Q: What chemical problem does this site pose for a nanobody?

A: The target is a LysR family transcriptional regulator from Dehalococcoidia, possibly just one domain of it. The site is largely helical and mixes exposed hydrophobic side chains with glutamates, arginines and amides, so a binder must cover greasy patches without leaving polar groups stranded. All the structures and outcomes here are computed from models of the interface, not measured.

Q: These are the sequences, each numbered sequentially rather than by an antibody scheme.

Target: MESRKKKTGKVVKAGAEKRSRVKYRAQGKVWMEKEGEVYMGWGRVELLERIGIYGSIAAAARSMNMSYRNAWLEVDEMNRLAPTPLVEKETGGVGGGNARLTAEGQGIIEEYNELTRKFHEFLKRFA

Starting nanobody: QVQLQESGGGLVQAGGSLRLSCAASGNSISDYAVGWYRQAPGKEREFVAGILDGITNYADSVKGRFTISRDNAKNTVYLQMNSLKPEDTAVYYCAARKIGSGNMYWGQGTQVTVSS

Computed backbone of the complex, before any changes:
Amino acid sequence: MESRKKKTGKVVKAGAEKRSRVKYRAQGKVWMEKEGEVYMGWGRVELLERIGIYGSIAAAARSMNMSYRNAWLEVDEMNRLAPTPLVEKETGGVGGGNARLTAEGQGIIEEYNELTRKFHEFLKRFA
Amino acid sequence: QVQLQESGGGLVQAGGSLRLSCAASGNSISDYAVGWYRQAPGKEREFVAGILDGITNYADSVKGRFTISRDNAKNTVYLQMNSLKPEDTAVYYCAARKIGSGNMYWGQGTQVTVSS
């Protein structure tokens, strides 16, 4: 029984019938950990990117259909794990609406997205 | 890769209005999240307004006075600035980011000076 899914090292056809018209595509996900805890991944990086554009955790959460509470908890957890806060709340109000991406926050966005780019380039070698 | 050019800055009296334009080339601006930022002398660059997929947000200091909008046919994002105050004096930058790419593309900036 041949597998219907693009998985695993099953024997592939060889010889005169070439497989050049159909290519299998490897897929994967990558994330960064700090001492065994998940630090940065695809969902968190998108949240940071949207905070940077909207200047607000609440607006960022709405834009990705995430609850405000979950977005707030994700930011708090990232800030705890980061060497310096990734997101700072702006002073001068009740504090729930305004936020800014710090230099560390912009840096980790760039670092994670570069990691992802390299990871996907590596995966192309298995197609 | 998108290239951004701001225009519309200048000198204006307090209470006046200006409209800034951020013209994009190289790519459609509709593929990007776009923000306006400003930097006053001796201060850090700060968020002013942002727009993505028709959703907007504003810094508290400009809410009710500034409006960000997008015209995809002209490949341009605007910042309408009303009821200007001396505190709004800064270089204004537009910036664009395609979500998931990591890079932020910046314009060169346009000076806004609000005299009392």
């Amino acid at each position: 029984m041949e597998s219907r899914k693009k998985k695993t090292g099953k024997v592939v056809k060889a010889g005169a019938e070439k497989r050049s018209r159909v290519k299998y595509r490897a897929q994967g996900k990558v994330w960064m950990e700090k001492e065994g805890e998940v630090y940065m991944g695809w969902g968190r990086v998108e949240l940071l990117e949207r905070i940077g554009i909207y200047g607000s955790i609440a607006a960022a959460a709405r834009s990705m259909n995430m609850s405000y509470r979950n977005a707030w908890l994700e930011v708090d957890e990232m800030n705890r794990l980061a060497p310096t806060p990734l997101v700072e709340k702006e002073t001068g109000g009740v504090g729930g609406g305004n936020a800014r991406l710090t230099a560390e926050g912009q840096g980790i966005i760039e670092e994670y997205n570069e990691l992802t780019r390299k990871f996907h380039e590596f995966l192309k070698r298995f197609a | 890769q998108v290239q951004l050019q701001e225009s519309g800055g200048g000198l204006v009296q307090a209470g006046g209005s200006l409209r800034l334009s951020c013209a994009a080339s190289g790519n459609s601006i509709s593929d990007y999240a776009v923000g306006w930022y400003r930097q006053a002398p001796g201060k850090e660059r700060e968020f002013v307004a942002g727009i993505l997929d028709g959703i907007t947000n504003y810094a508290d200091s400009v809410k009710g006075r500034f409006t960000i909008s997008r015209d995809n046919a002209k490949n341009t994002v605007y910042l309408q600035m009303n009821s200007l105050k001396p505190e709004d004096t800064a270089v204004y930058y537009c910036a664009a980011r395609k979500i998931g790419s990591g890079n932020m593309y910046w314009g060169q900036g346009t000076q806004v000076t609000v005299s009392s």

How does the nanobody sit at first?

A: Its framework residue Phe47 and its CDR2 gather around the target's Ile53 and Tyr54, while CDR3 reaches the target's Glu46, Glu49 and Gln106. This is the first incumbent, the best design so far, against which mutations are judged.

Q: In the first trial, is S101Q/M104Q bad news for binding?

A: No, predicted binding rises, and the pair is kept. In CDR3, residue 101 only grazes the target's Glu49 and Asn113 before and after, while residue 104 trades a faint touch on Ile53 for one on Gln106. The binder's Leu52 and Ile99 now pack against Ile53, and its Phe47 lets go. That repacking may help, but neither glutamine can be credited alone.

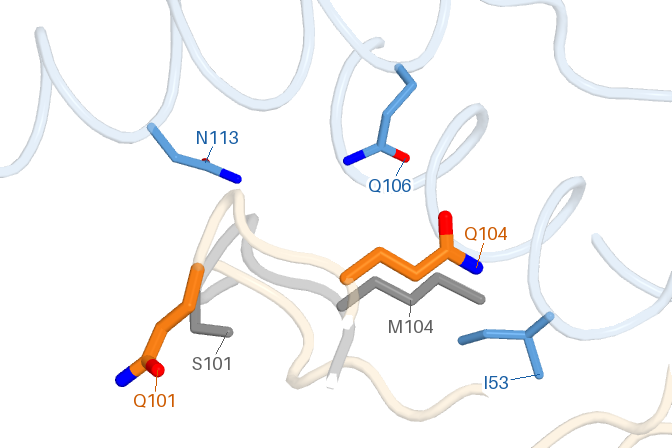
S101Q/M104Q near the target's Ile53, Gln106 and Asn113, with old side chains gray, new ones orange and target residues blue. These views use one predicted model apiece and draw its polar contacts as dashes; the description keeps to bonds found in a majority of the models.

Q: Is G100S a gain-of-affinity substitution?

A: No, it fares far worse, with no reliable bound structure predicted. The backbone of Gly100 in CDR3 hydrogen-bonds to the target's Glu49. Serine could in principle do the same, so the contacts leave this unexplained.

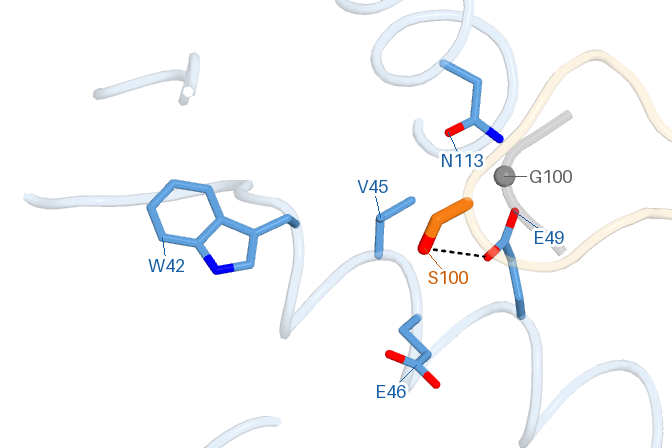
G100S with the target's Trp42, Val45, Glu46, Glu49 and Asn113.

Q: Does G102N make the binder less effective?

A: No, it is predicted to be more effective, and joins the incumbent. Gly102 in CDR3 offers a backbone hydrogen bond to the target's Gln106. Asparagine, whose amide can both donate and accept, instead bonds to Asn113 and the backbone of Glu110, and packs against Glu110. The pose also shifts, pairing the binder's Asp53 with the target's Arg50 and loosening framework contacts, so the benefit may not be purely local.

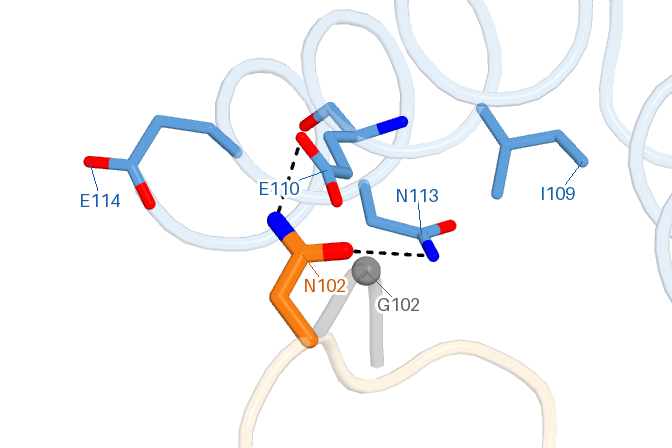
G102N with the target's Ile109, Glu110, Asn113 and Glu114.

Q: Does N57L/G100S outperform the incumbent?

A: No, it underperforms badly, and the prediction settles on no dependable pose. Asn57 in CDR2 bonds to the backbone of the target's Ile53 and rests on Tyr54, and leucine's side chain cannot hydrogen-bond. But G100S has already done this badly alone, so the leucine's effect is unknown.

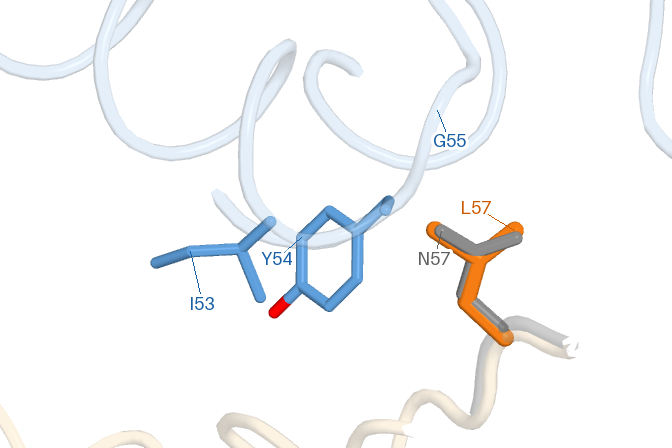
N57L laid onto the earlier design's pose, with the target's Ile53, Tyr54 and Gly55.

Q: Is I99F bad news?

A: Yes, predicted binding suffers greatly, with no trustworthy placement of the binder. Ile99 in CDR3 nestles against the target's Glu49, Arg50 and Ile53. A broad, rigid ring may not suit the space that a branched aliphatic side chain fills.

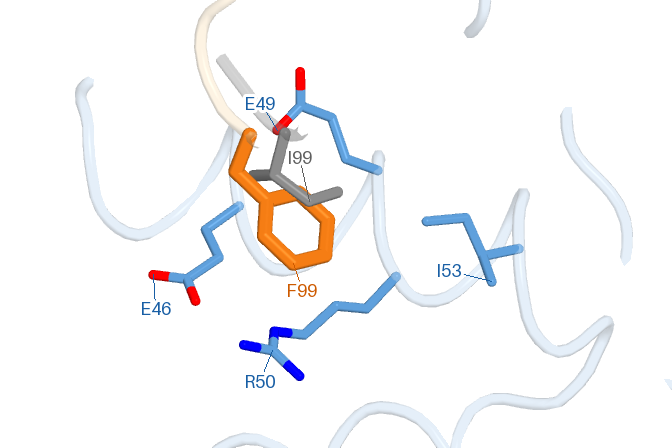
I99F with the target's Glu46, Glu49, Arg50 and Ile53.

Q: Does A33G/G100H gain affinity?

A: Yes, predicted affinity improves, and both mutations are carried forward. His100 keeps the backbone bond to the target's Glu49, and also packs against and hydrogen-bonds to Trp42 and Glu46. Imidazole, being both aromatic and polar, plausibly suits that pair. In CDR1, losing Ala33's methyl leaves little contact with the target's Ile53. The pose shifts again, restoring framework contacts through Tyr37 and Phe47 but giving up salt bridges to the target's Arg50 and Glu49. This trial cannot divide the credit.

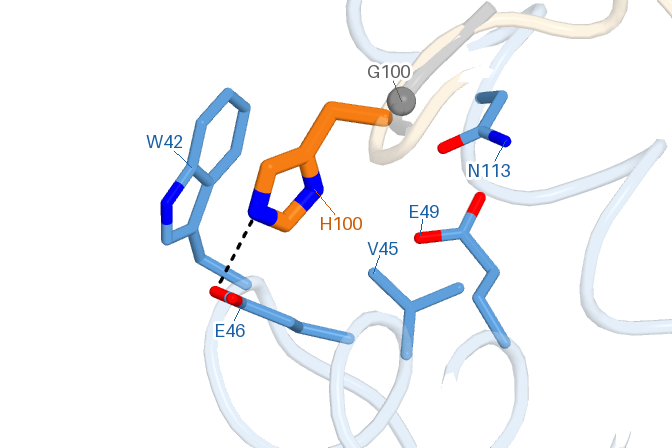
G100H with the target's Trp42, Val45, Glu46, Glu49 and Asn113.

Q: On this incumbent, does I99F make the binder less effective?

A: Yes, far less effective in the prediction. This time it docks, and phenylalanine touches the target's Arg50 as well as isoleucine's partners Glu46, Glu49 and Ile53. However, the binder's Asn102 loses its bond to the Glu110 backbone, and its Gln104 loses one it has by now formed with Gln106. The ring may be displacing the rest of CDR3.

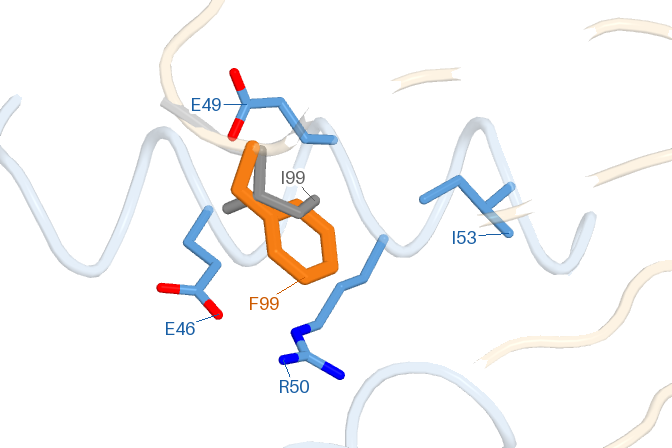
I99F with the target's Glu46, Glu49, Arg50 and Ile53.

Q: Does T56H outperform the incumbent?

A: No, predicted performance is on par, and it is not kept. Either side chain at this CDR2 position merely brushes the target's Tyr54 and Arg62. The binder's Asp53 regains its salt bridge to Arg50, without evident benefit.

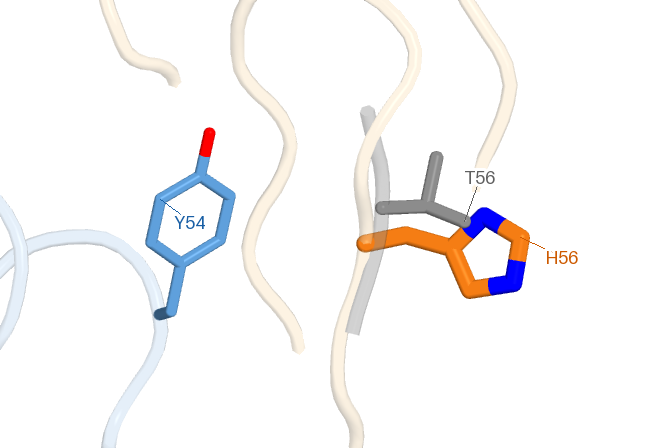
T56H beside the target's Tyr54.

Q: Is H100D/N102Y bad news for binding?

A: Yes, it is predicted to be far worse, with no credible complex. Aspartate replaces the ring lying on the target's Trp42 and would put negative charge near Glu46 and Glu49. Tyrosine replaces the small amide bonded to Glu110 and Asn113. Repulsion or crowding could each be responsible.

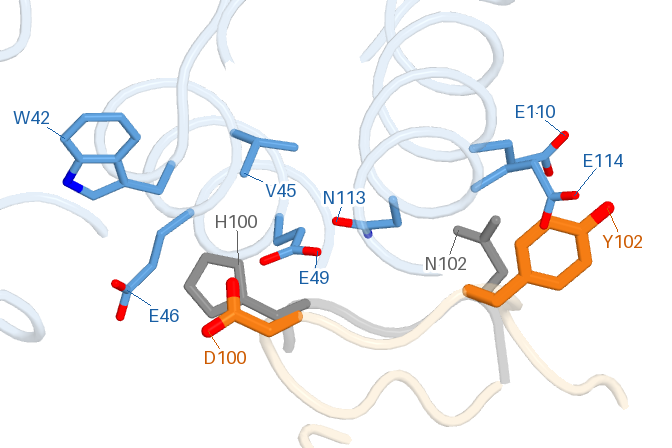
H100D/N102Y with the target's Trp42, Val45, Glu46, Glu49, Glu110, Asn113 and Glu114.

Q: Is the reversion N102G a gain in affinity?

A: No, predicted affinity is about unchanged, so asparagine stays. Glycine gives up the target's Glu110 and Asn113 and recovers its backbone bond to Gln106, while the binder's Gln104 loses its own. Asparagine's earlier advantage seems to depend on the surrounding loop and pose.

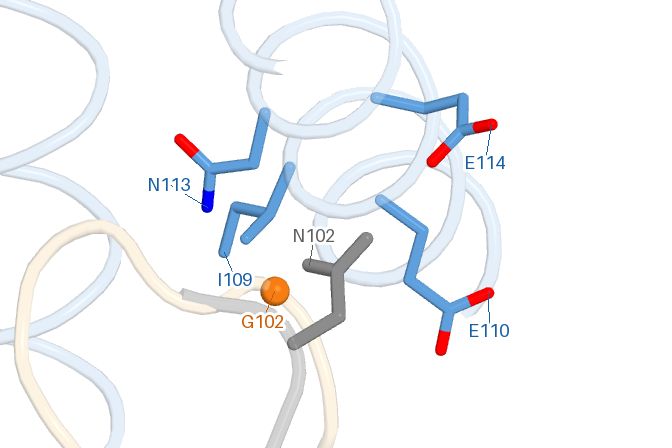
N102G with the target's Ile109, Glu110, Asn113 and Glu114.

Q: Does I55F/T56I make the binder less effective?

A: No, it is predicted to be about equally effective, and the incumbent stands. In CDR2, Phe55 keeps isoleucine's packing on the target's Tyr54 and Ser63 and adds Arg62, while Ile56 hardly reaches Tyr54. This edge appears to accept extra hydrophobic bulk without rewarding it.

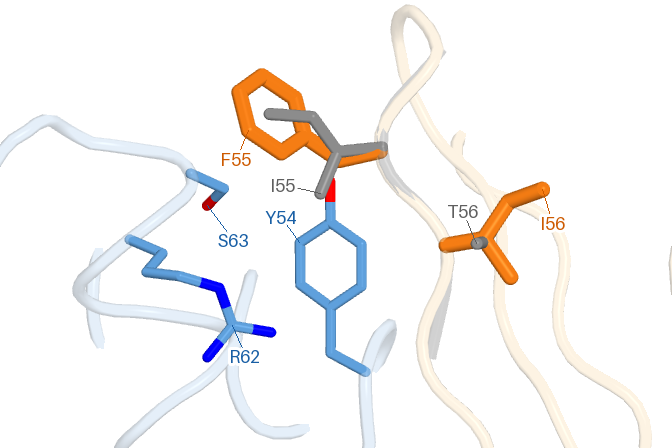
I55F/T56I with the target's Tyr54, Arg62 and Ser63.

Q: Does H100F outperform the incumbent?

A: No, it underperforms in the prediction. Phenylalanine retains the backbone bond to the target's Glu49 and the packing on Trp42 and Glu46, and even adds Val45. It cannot make histidine's side-chain hydrogen bonds, and the binder's Gln104 also loses Gln106. This single mutation suggests that histidine's nitrogens matter beyond its shape.

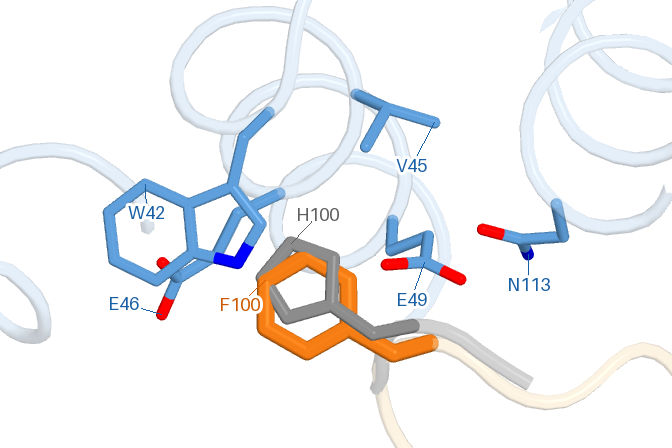
H100F with the target's Trp42, Val45, Glu46, Glu49 and Asn113.

Q: Is L52G/Q104I bad news?

A: Yes, predicted binding suffers heavily. Glycine in CDR2 keeps the backbone bond to the target's Tyr54 but loses leucine's cover over Ile53. Isoleucine cannot replace Gln104's hydrogen bond to the target's Gln106, and the binder's His100 loses its bond to Glu46. Hydrophobic and polar contacts go together, so the cause is uncertain.

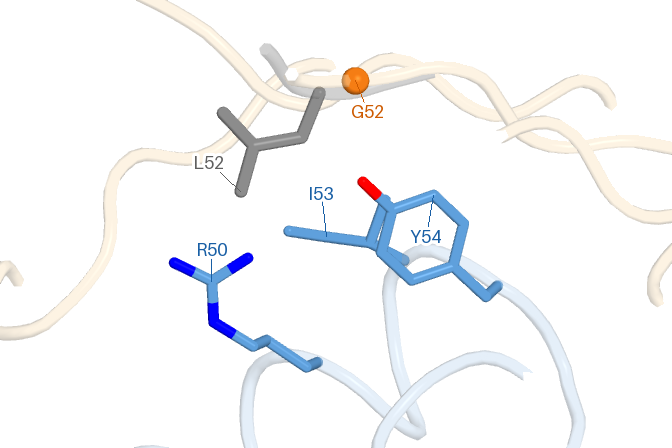
L52G with the target's Arg50, Ile53 and Tyr54.

Q: Does L52G/H100G gain affinity?

A: No, it sharply reduces predicted affinity. Both glycines preserve their backbone bonds, but side-chain contacts with the target's Ile53, Trp42 and Glu46 vanish, and the binder's Asn102 loses its bonds to Glu110 and Asn113. A regained salt bridge to Arg50 does not compensate. Leu52 looks valuable, though neither of its replacements is tested alone.

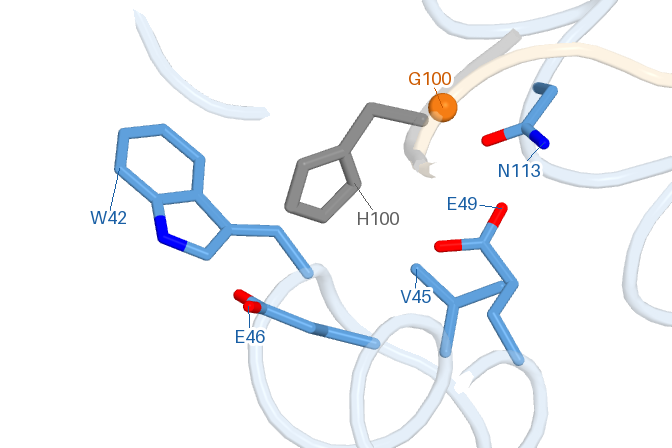
H100G with the target's Trp42, Val45, Glu46, Glu49 and Asn113.

Q: Does R97Q/H100V make the binder less effective?

A: Yes, much less, according to the prediction. In CDR3, the shorter Gln97 still lies on the target's Ile53 but lacks arginine's bond to Gln106. Val100 keeps Trp42 and the backbone bond to Glu49 but abandons Glu46. The binder's Asn102 and Gln104 lose hydrogen bonds too, suggesting that the loop's polar contacts support one another.

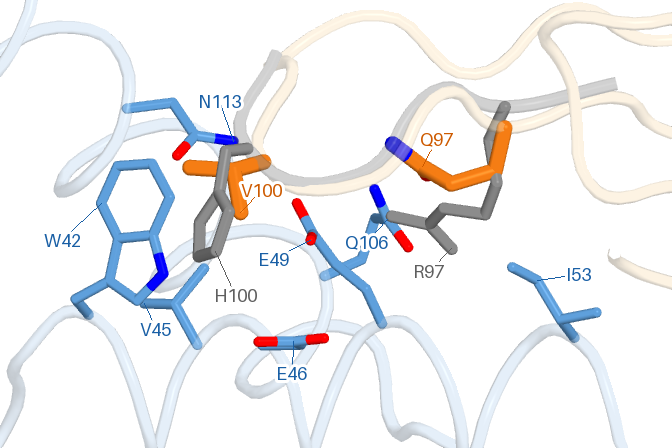
R97Q/H100V with the target's Trp42, Val45, Glu46, Glu49, Ile53, Gln106 and Asn113.

Q: Does Q101N outperform the incumbent?

A: No, the two are predicted to be on par, and glutamine stays. Both amides only skim the target's Glu49 and Asn113, so shortening this CDR3 side chain probably removes little.

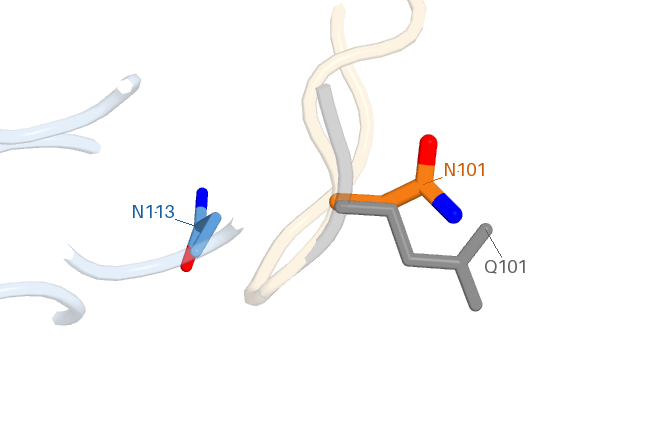
Q101N beside the target's Asn113.

Q: Is G50A bad news for binding?

A: No, the predicted news is neutral, and it is not adopted. The added methyl in CDR2 turns a glancing contact with the target's Ile53 into packing, and salt bridges form to Arg50 and Glu49. Meanwhile the binder's Tyr37 loses its bond to the target's Gly52 backbone, and its Arg97 loses Gln106. Gains and losses apparently cancel.

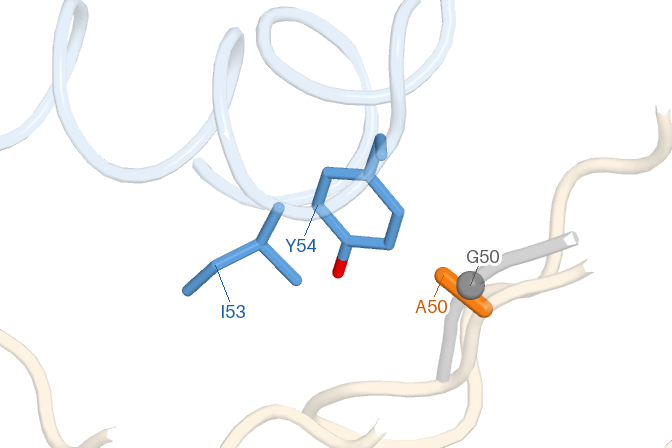
G50A with the target's Ile53 and Tyr54.

Q: Does G33P/R97L gain affinity?

A: No, predicted affinity falls a long way. Pro33 in CDR1 adds packing on the target's Ile53, and Leu97 keeps arginine's contact there, but the binder's Leu52 loses it. Both residues 97 and 104 lose their bonds to the target's Gln106. That loss may be costly, as may proline's constraint on the backbone.

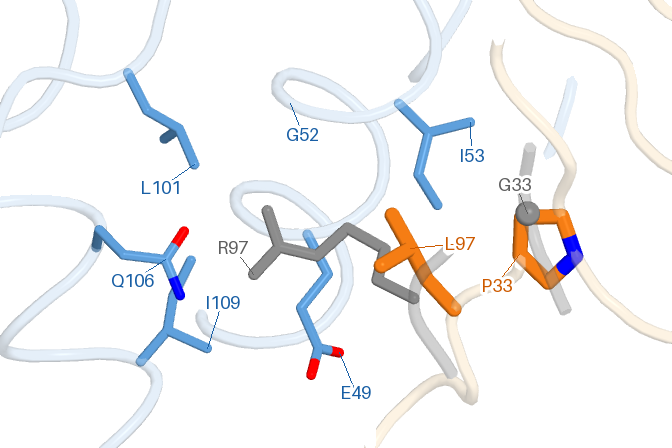
G33P/R97L with the target's Glu49, Gly52, Ile53, Leu101, Gln106 and Ile109.

Q: Which design is best overall?

A: The one carrying A33G/G100H/S101Q/G102N/M104Q. It has a confidently modelled interface and is predicted to bind far better than the start.

Final nanobody: QVQLQESGGGLVQAGGSLRLSCAASGNSISDYGVGWYRQAPGKEREFVAGILDGITNYADSVKGRFTISRDNAKNTVYLQMNSLKPEDTAVYYCAARKIHQNNQYWGQGTQVTVSS

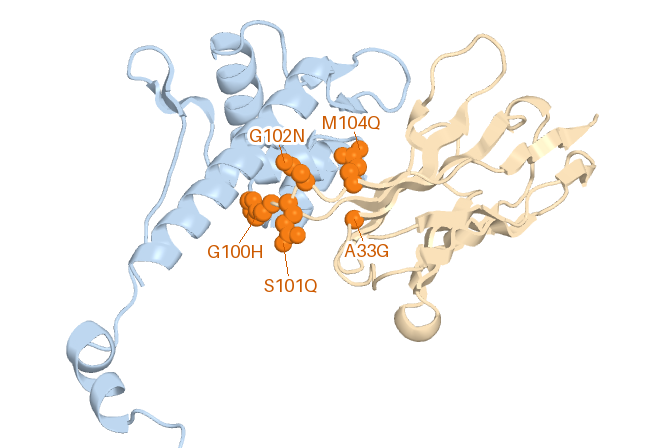
The whole final complex, with the target pale blue, the binder pale orange and side chains that differ from the start as orange spheres.

Q: What does this target want from a binder?

A: The predictions favor aliphatic cover around the target's Ile53, from the binder's Leu52 and Ile99, with hydrogen-bonding groups alongside. Binder position 100 does best with histidine's polar ring against the target's Trp42 and Glu46. Arg97 and Gln104 supply bonds to the target's Gln106, though neither is replaced alone. Asn102 reaches the target's Glu110 and Asn113, but glycine serves about as well in the final setting. The binder's Tyr37, Phe47, Ile55 and Asn57 hold the region around the target's Tyr54, and positions 50, 55, 56 and 101 tolerate the changes tried.

The predictions argue against phenylalanine at binder position 99 and serine or phenylalanine at 100. On the weaker evidence of paired mutations, they also disfavor aspartate or valine at 100, tyrosine at 102, and stripping the side chain from Leu52 or the hydrogen-bonding tip from Arg97. Extra packing or another salt bridge does not by itself improve predicted binding.